Building a Small Binder for the Delta Subunit of a Bacterial ATP Synthase

The target is the delta subunit of ATP synthase from a Chloroflexota bacterium, possibly only one domain of it. In bacteria, this subunit helps connect the enzyme's catalytic head to its membrane-bound part. The binder is a 71-residue minibinder with a loop at its front end followed by two helices. Every structure and every outcome described here was computed, not measured in a laboratory.

Target sequence: MDGWRTAAQACRGVPRRAEQEGELVDRPLGAARRYASALLSAVSDATAAASLSSELDRLAAVVSTPGARLLLDDPRATVPSRVAALTSAAGGTITPRVTALLTMLARRRHLIDVPAIADAVREALDLRNGITAARVSSALDLGEGERTSIEAHAQTIAGGAVRVAYTVDESLIGGVTLRVGDRLVDGSVKGRLARMREQILSAAG

Starting binder sequence: GFDFEEDFDESEEVLKEMYRKLREMILELKEEAGETEDPEELEDIREFLEFLKILFKNVTKALIKKAEANQ

A model of the two together, with the target as the first chain:
């Protein structure tokens, strides 16, 4: 697995403080997958499934905005007004079936689950299409050439098409981390220094 | 409740398949609820059943409208 250390050494994750303010870690992933399965059973084809995924992604982006959860769960606001605020902020077309989902989630103060549901829908569609999810974390924004190289390597690791999500994690000292499916490749400065030390010790002995 | 059968403008054959899938999911989940003793898990199941029933109702309405139009 030498390619893991060499080619995937570019990337790292997000600031933890901003994301840990979210309550996503408190919800079971199984519930989100159930909603995704139901929604996908009610679409006719790949075009409709992609449209569903797109509208959920727009809603998820709004829900993931820092501070949005306080507004979405405000007990002084009615369920219809909270749903309307969310759909207005997301923009574009939001279908009545998704509005019904949002209304039911809002009644139980589960609107924070929308990002997980959107991810579950995308995951299910990627599986159907043979697309492997990949995540790239880096200390700084990556240039076009760096992204191209990382994506080519991720495709090699996956043995096929990948969907790459890029995140900036300023807590990385340098380099990148790449996750392809369940496999993590650590290209951080810390990992590179450990490999160099190992090589020096082996050569000296 | 929610009326959005107009969102389902597919052919009668596609609507029949959606109907079958949703009905199967509802029946399986009702059985799971009957076997579940954890109150919190039961509430999660009931919430999901409510959403499934809303989808099923609207697909059923669309299917009936499509079948009547094809006669």
């Amino acid at each position: 697995m030498d390619g893991w250390r060499t080619a995937a050494q570019a990337c790292r994750g997000v600031p933890r403080r901003a994301e840990q303010e979210g309550e996503l870690v408190d919800r079971p992933l199984g519930a989100a997958r159930r909603y995704a399965s139901a929604l996908l059973s009610a679409v006719s084809d790949a075009t409709a499934a992609a449209s569903l995924s797109s509208e959920l992604d727009r809603l998820a982006a709004v829900v993931s905005t820092p501070g949005a959860r306080l507004l979405l769960d405000d007990p002084r606001a009615t369920v219809p007004s909270r749903v309307a605020a969310l759909t207005s902020a997301a923009g574009g077309t939001i279908t009545p079936r998704v509005t019904a989902l949002l209304t039911m989630l809002a009644r139980r103060r589960h609107l924070i689950d929308v990002p997980a549901i959107a991810d579950a829908v995308r995951e299910a569609l990627d599986l159907r299409n043979g697309i492997t999810a990949a995540r790239v974390s880096s200390a700084l924004d990556l240039g076009e050439g760096e992204r191209t190289s990382i994506e080519a390597h991720a495709q090699t690791i996956a043995g096929g098409a990948v969907r790459v999500a890029y995140t900036v994690d300023e807590s990385l000292i340098g380099g990148v981390t790449l996750r392809v499916g369940d496999r993590l490749v650590d290209g951080s400065v810390k990992g590179r220094l450990a490999r160099m030390r190992e090589q020096i010790l082996s050569a000296a002995g | 409740g929610f009326d959005f059968e107009e969102d389902f403008d597919e052919s009668e054959e596609v609507l029949k398949e959606m109907y079958r899938k949703l009905r199967e999911m509802i029946l399986e989940l009702k059985e799971e609820a009957g076997e579940t003793e954890d109150p919190e898990e039961l509430e999660d199941i009931r919430e999901f059943l409510e959403f499934l029933k809303i989808l099923f109702k609207n697909v059923t309405k669309a299917l009936i409208k499509k079948a009547e139009a094809n006669q």

The site on the target is mostly helical. One stretch, from Arg34 to Ser44, mixes small residues and serines with the greasy Leu39. A second, from Thr95 to His110, offers Leu101 and Met104 among several arginines. The binder's front loop lies near target Pro96, Arg97 and Ala100, its first helix runs along the serines, and its second spans both stretches. Each candidate below carried two replacements and was compared with the reference, the best design up to that point.

1. D44L/L52A was predicted to weaken binding, and by a wide margin. Both positions are in the binder's second helix. Asp44 only brushed target Arg27, while Leu52 rested against target Ala38. With Leu44 and Ala52 in place, the model found no dependable placement on the target, so there are no new contacts to compare. The smaller Ala52 probably fills less of the space beside Ala38, but the pair was not separated. The reference stayed.

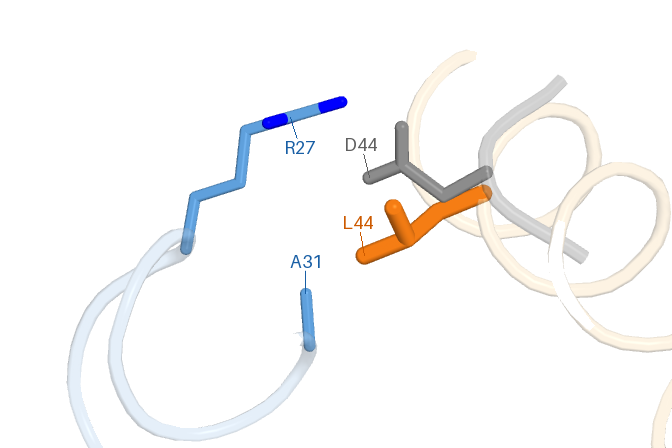
D44L in close-up, with the old side chain in gray, the new one in orange and target residues Arg27 and Ala31 in blue. Here and below, any dashes link polar atoms that lie close in one sampled model; the description keeps to bonds found in a majority of the models.

2. The thing to know about F4Y/F51Y is that it was predicted to weaken the interaction with the target greatly. In the front loop, Tyr4 kept all of Phe4's contacts, with target Pro96, Arg97 and Ala100. In the second helix, Phe51 had sat among target Tyr35, Leu39, Leu101 and Met104. Tyr51 lost Met104, touched Ala100 and made a side-chain hydrogen bond to the backbone of Arg97. Nearby, binder Asp7 and Ile54 lost their contacts. Perhaps the added polar group suits this greasy pocket poorly. The reference was unchanged.

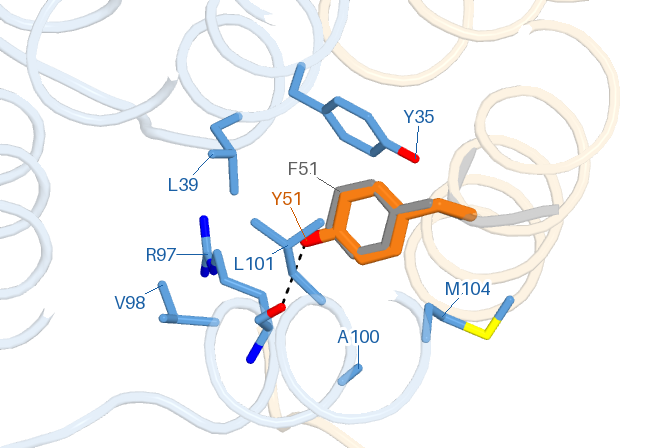
F51Y, with the earlier binder laid over the new pose and target residues Tyr35, Leu39, Arg97, Leu101 and Met104 among those drawn.

3. Should E10F/F51I be adopted, the model expects the target to be held far more weakly. Glu10, at the end of the front loop, had hydrogen-bonded to target Ser44. Phe51 filled the greasy pocket described above. The candidate had no reliable predicted pose, so the fate of these contacts is unknown. One plausible factor is that isoleucine is smaller than phenylalanine and has no aromatic ring to fill that pocket. The reference remained in place.

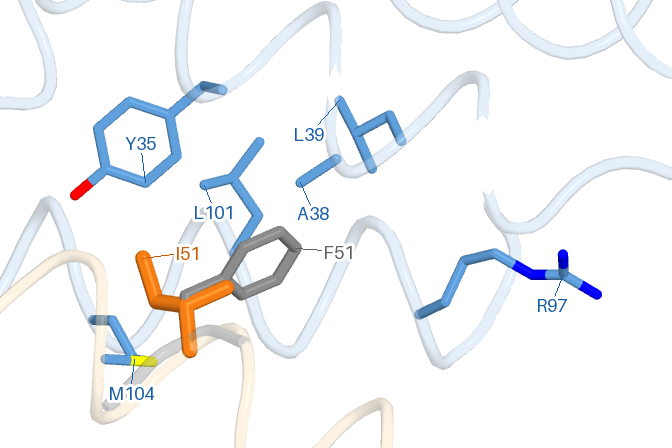
F51I, laid onto the reference's pose, with target residues Tyr35, Leu39, Leu101 and Met104 among those drawn.

4. For E32N/L55E, predicted binding to the target was much lower. Glu32, in the first helix, had formed a salt bridge with target Arg34. Leu55, in the second, had nestled against target Ala38. Again the model could not settle on a pose. Charge is the likely theme: Asn32 gives up the negative charge that paired with an arginine, and Glu55 puts one where a greasy side chain had met an alanine. The pair was not carried forward.

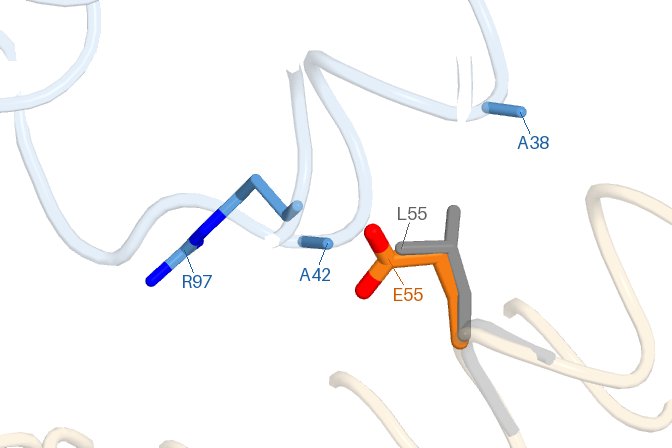
L55E, laid onto the reference's pose, with target residues Ala38, Ala42 and Arg97.

5. F48T/L55F was predicted to have no clear effect on binding. Both residues are in the second helix. Phe48 had touched target Arg34, Tyr35 and Ala38, and Thr48 kept only Arg34. Phe55 exchanged Leu55's contact with Ala38 for Ala42 and Arg97. Elsewhere, binder Glu6 gained a salt bridge with Arg97, while Asp7 lost its contacts with Pro96 and Arg97. The larger side chain at 55 may have made up for the smaller one at 48. With no gain, the reference stayed.

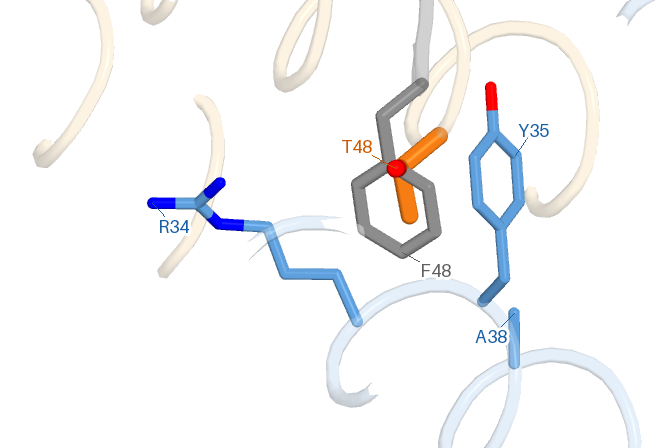
F48T in close-up, with target residues Arg34, Tyr35 and Ala38.

6. The thing to know about E10I/E43D is that it was predicted to weaken the interaction with the target, plainly though not drastically. In the second helix, Asp43 preserved Glu43's salt bridge with target Arg108. At the end of the loop, Ile10 had no steady contact, whereas Glu10 had hydrogen-bonded to Ser44. The loop also rearranged, and Asp7's backbone hydrogen bond to Arg97 disappeared. A likely contributor is that isoleucine's side chain cannot hydrogen-bond to a serine. The reference held.

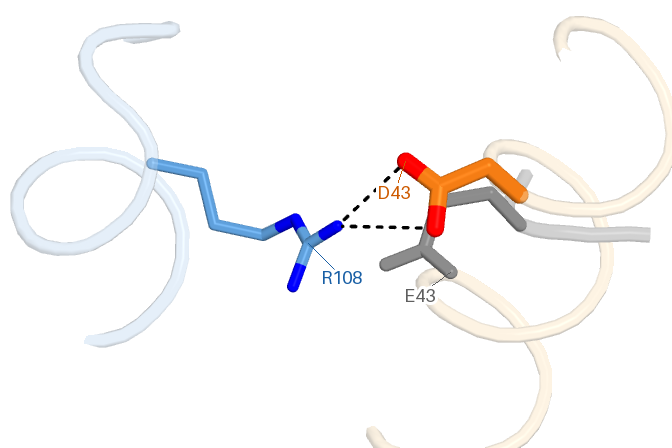
E43D in close-up, with target residue Arg108.

7. Should E32A/L52A be adopted, the prediction is that the target would be held far more weakly. Glu32 had paired with target Arg34 from the first helix, and Leu52 had leaned on target Ala38 from the second. No trustworthy pose emerged with alanine at both places. Alanine has no charge to offer Arg34, which may be part of the reason, although the shortened residue at 52 could matter as much. Neither replacement was kept.

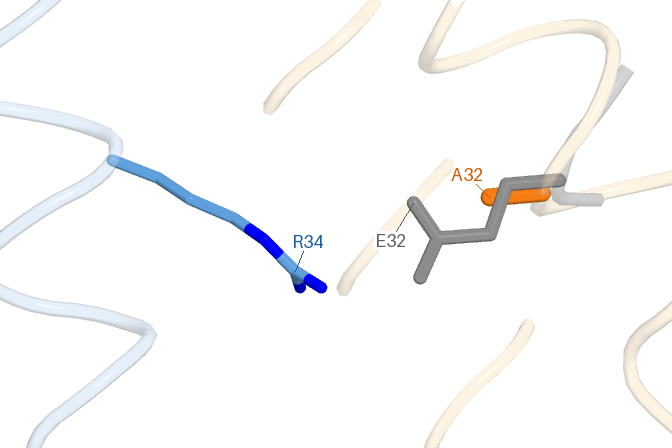
E32A in close-up, with target residue Arg34.

8. For L22G/L52R, predicted binding to the target was far lower. Leu22, in the middle of the first helix, had made only a passing contact with target Ala38, while Leu52 touched the same alanine more firmly from the second helix. The model could not place this candidate dependably either. Arg52 is long and positively charged, probably a poor substitute for a greasy side chain beside Ala38. The loss of Leu22 may also have counted. The reference carried on.

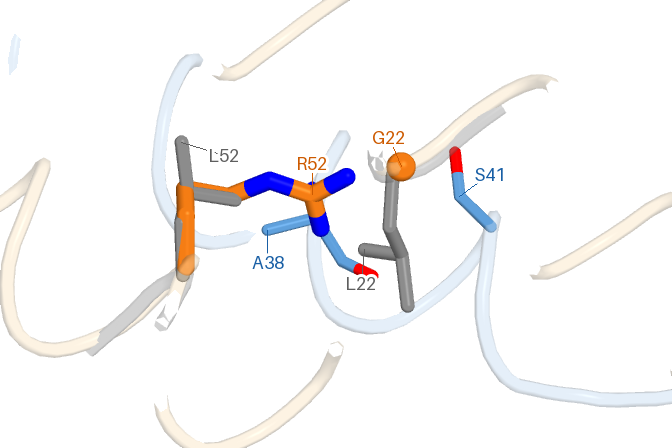
L22G and L52R, laid onto the reference's pose, with target residues Ala38 and Ser41.

9. D7I/K21S was predicted to weaken binding severely. Asp7, in the front loop, had touched target Pro96 and made a backbone hydrogen bond to Arg97. Ile7 had no steady contact. In the first helix, Ser21 replaced Lys21's contact with target Ser41 by a hydrogen bond. Binder Phe8 also lost Arg97, and the salt bridge to Arg108 passed from Glu43 to Asp44. Removing a negative charge near Arg97 may have hurt. The reference was retained.

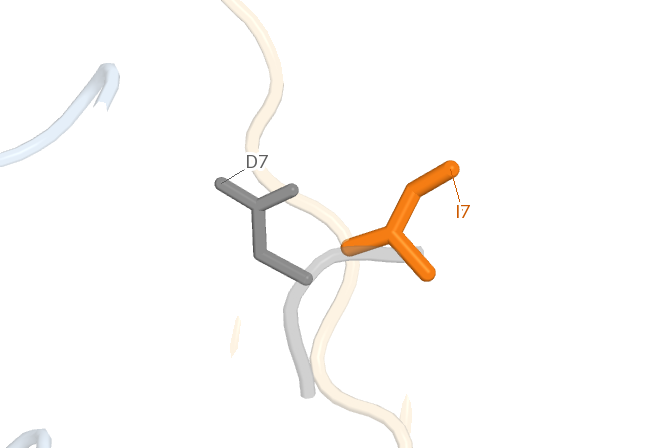
D7I, with the earlier binder laid over the new pose and no target residue close enough to be drawn.

10. The thing to know about M18Q/E43W is that it was predicted to weaken the interaction with the target greatly. Met18, in the first helix, had covered target Ala42, Val43 and Ser44. Gln18 kept only Ala42, adding a side-chain hydrogen bond to its backbone. In the second helix, Trp43 lay against Arg108 without Glu43's salt bridge. The binder shifted, and Asp7 and Phe8 lost their hold on Arg97. Tryptophan's lack of a charge to pair with Arg108 may have contributed. The reference did not change.

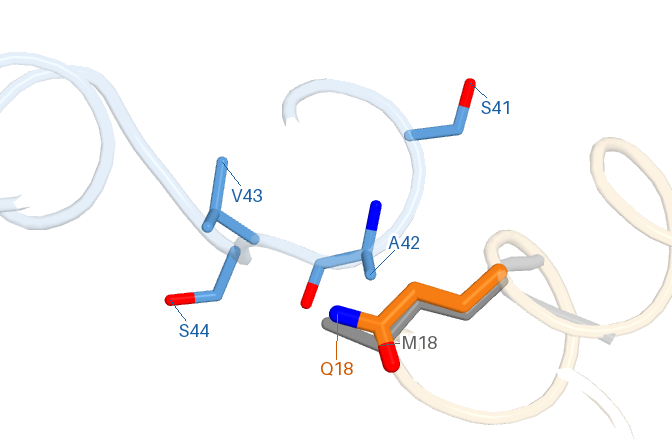
M18Q, with the earlier binder laid over the new pose and target residues Ser41, Ala42, Val43 and Ser44.

11. Should M25Q/I54M be adopted, the target is expected to be held more tightly. Met25, in the first helix, had sat against target Ser37 and Ala38. Gln25 instead hydrogen-bonded to Ser41 and, through its side chain, to the backbone of Ala38. In the second helix, Met54 lost Ile54's contact with target Met104. Binder Glu6 gained a salt bridge with Arg97, while Glu43 lost its own with Arg108. A polar side chain plausibly suits this serine-lined stretch, though the pair was not split. This candidate became the new reference.

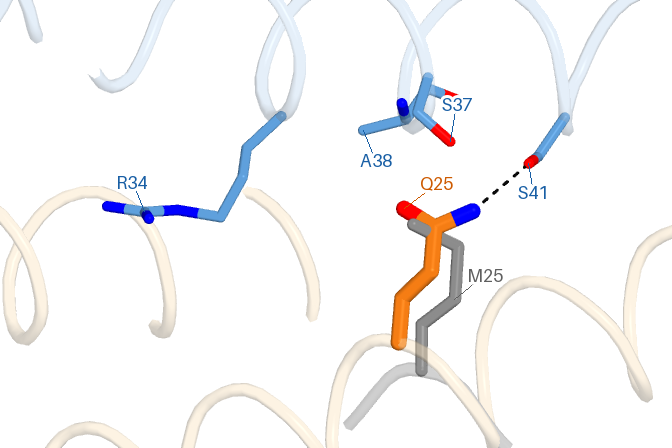
M25Q in close-up, with target residues Arg34, Ser37, Ala38 and Ser41.

12. For E6G/D44E, predicted binding to the target was steady. In the new reference, Glu6 in the front loop touched target Pro96 and formed a salt bridge with Arg97, and Asp44 in the second helix engaged Arg108 and His110. Gly6 had no steady contact, and Glu44 merely grazed Arg27. Binder Asp7, however, gained a salt bridge with Arg97, which may have offset the missing charge at position 6. The reference from M25Q/I54M stayed.

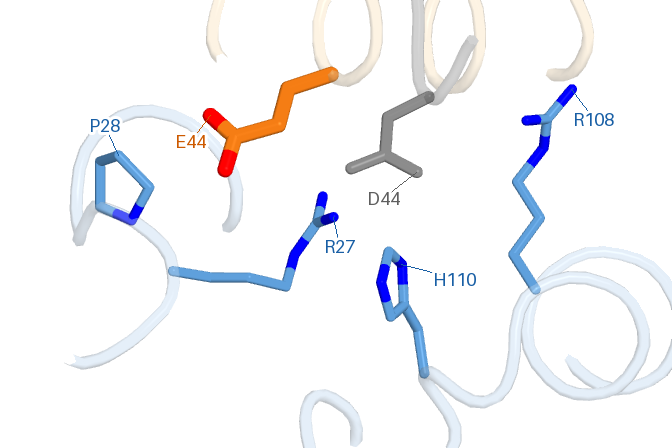
D44E in close-up, with target residues Arg27, Pro28, Arg108 and His110.

13. F8Y/M18V was predicted to weaken binding by a wide margin. Phe8, in the front loop, had touched target Ala42 and Arg97, but Tyr8 scarcely reached Ala42. In the first helix, Val18 kept Ala42 and lost Val43 and Ser44. The pose moved, and Gln25 lost its hydrogen bond to the backbone of Ala38. Binder Phe51 gained contacts with Leu39 and Met104, evidently not enough to compensate. Valine is shorter than methionine, which may explain its smaller reach. The reference stood.

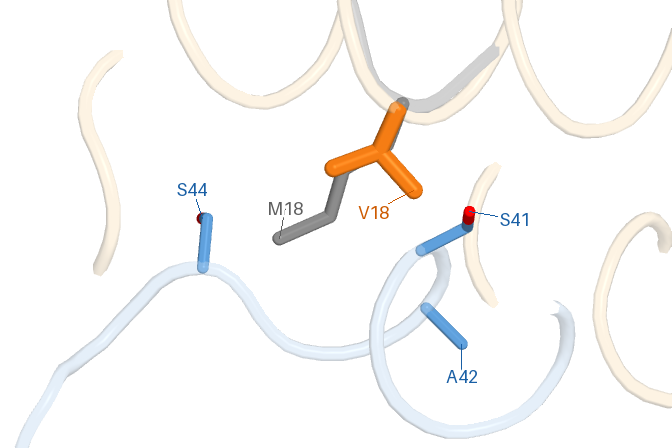
M18V, with the earlier binder laid over the new pose and target residues Ser41, Ala42 and Ser44.

14. The thing to know about V14W/L22F is that it was predicted to weaken the interaction with the target, by a plain margin. Both positions are in the first helix. Trp14 reached target Ala42 and Val43 as well as Val14's Ser44, and Phe22 added Ala42 to Leu22's Ser41. Yet the binder shifted, Glu6 lost Arg97, and Met18 lost Ala42. The added bulk may have crowded the helix out of its earlier position. The reference was kept.

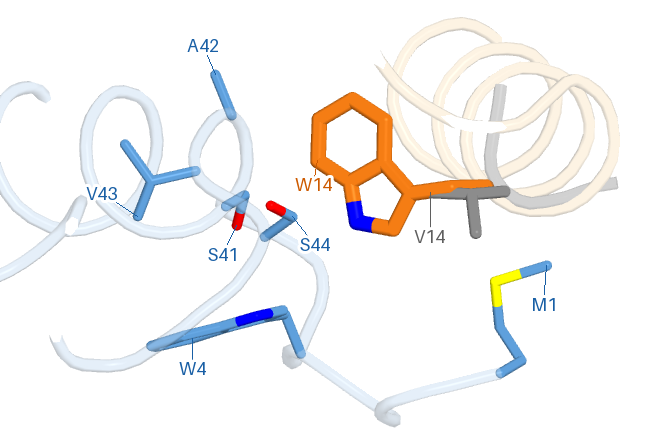
V14W, with the earlier binder laid over the new pose and target residues Ser41, Ala42, Val43 and Ser44 among those drawn.

15. Should L29A/M54I be adopted, the target is predicted to be held more tightly. Leu29, in the first helix, had rested on target Arg34, and Ala29 made no steady contact. In the second helix, Met54 had touched nothing steadily, and Ile54, the starting residue, only skimmed Met104. Binder Phe51 gained Tyr35 and Leu39, and Glu50 gained Met104, while Glu40 lost Arg108. Trimming a greasy side chain beside a charged arginine may cost little, but the contacts do not show which replacement helped. This candidate became the reference.

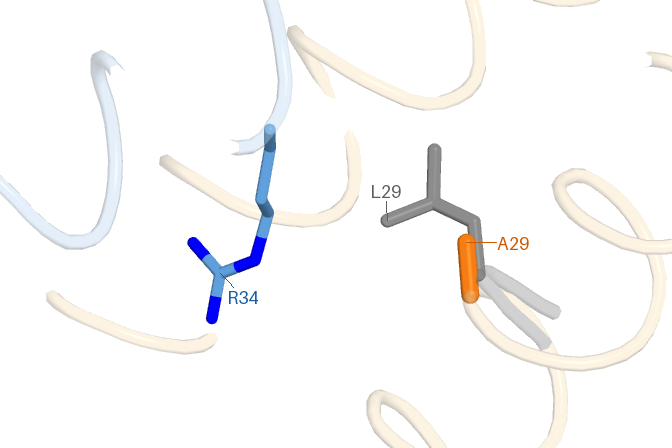
L29A in close-up, with target residue Arg34.

That last candidate was the best overall, with predicted binding far stronger than the starting design's. Because position 54 returned to isoleucine, it differs from the start only by M25Q and L29A.

Final binder sequence: GFDFEEDFDESEEVLKEMYRKLREQILEAKEEAGETEDPEELEDIREFLEFLKILFKNVTKALIKKAEANQ

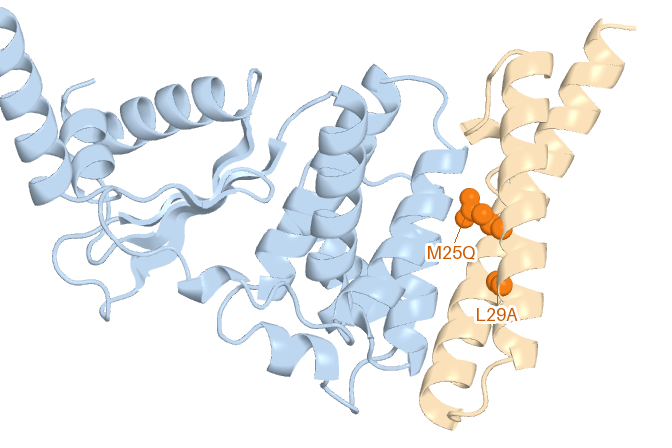
The whole final complex, with the target in pale blue, the binder in pale orange and the side chains that differ from the start as orange spheres.

What does this target want from a binder? The predictions favor a greasy core in the second helix. Phe51 fits among target Tyr35, Leu39, Leu101 and Met104, and both tyrosine and isoleucine there came in much weaker pairs. Leu52, against Ala38, looks similarly valuable, since alanine (twice) and arginine all came with large losses. Positions 48 and 55 seem more forgiving, as F48T/L55F held steady, but a charge at 55 is best avoided.

Around the edge, the target's arginines favor negative charges: binder Glu32 facing Arg34, Glu43 facing Arg108, and Asp7 near Arg97. Along the serines, the predictions favor Glu10 by Ser44, Gln25 by Ser41, and Met18 over Ala42, Val43 and Ser44. Large aromatic side chains at 14 and 22 are a risk, even when they add contacts, while alanine at 29 appears acceptable. Since every candidate changed two residues at once, these are leanings for single positions rather than proof.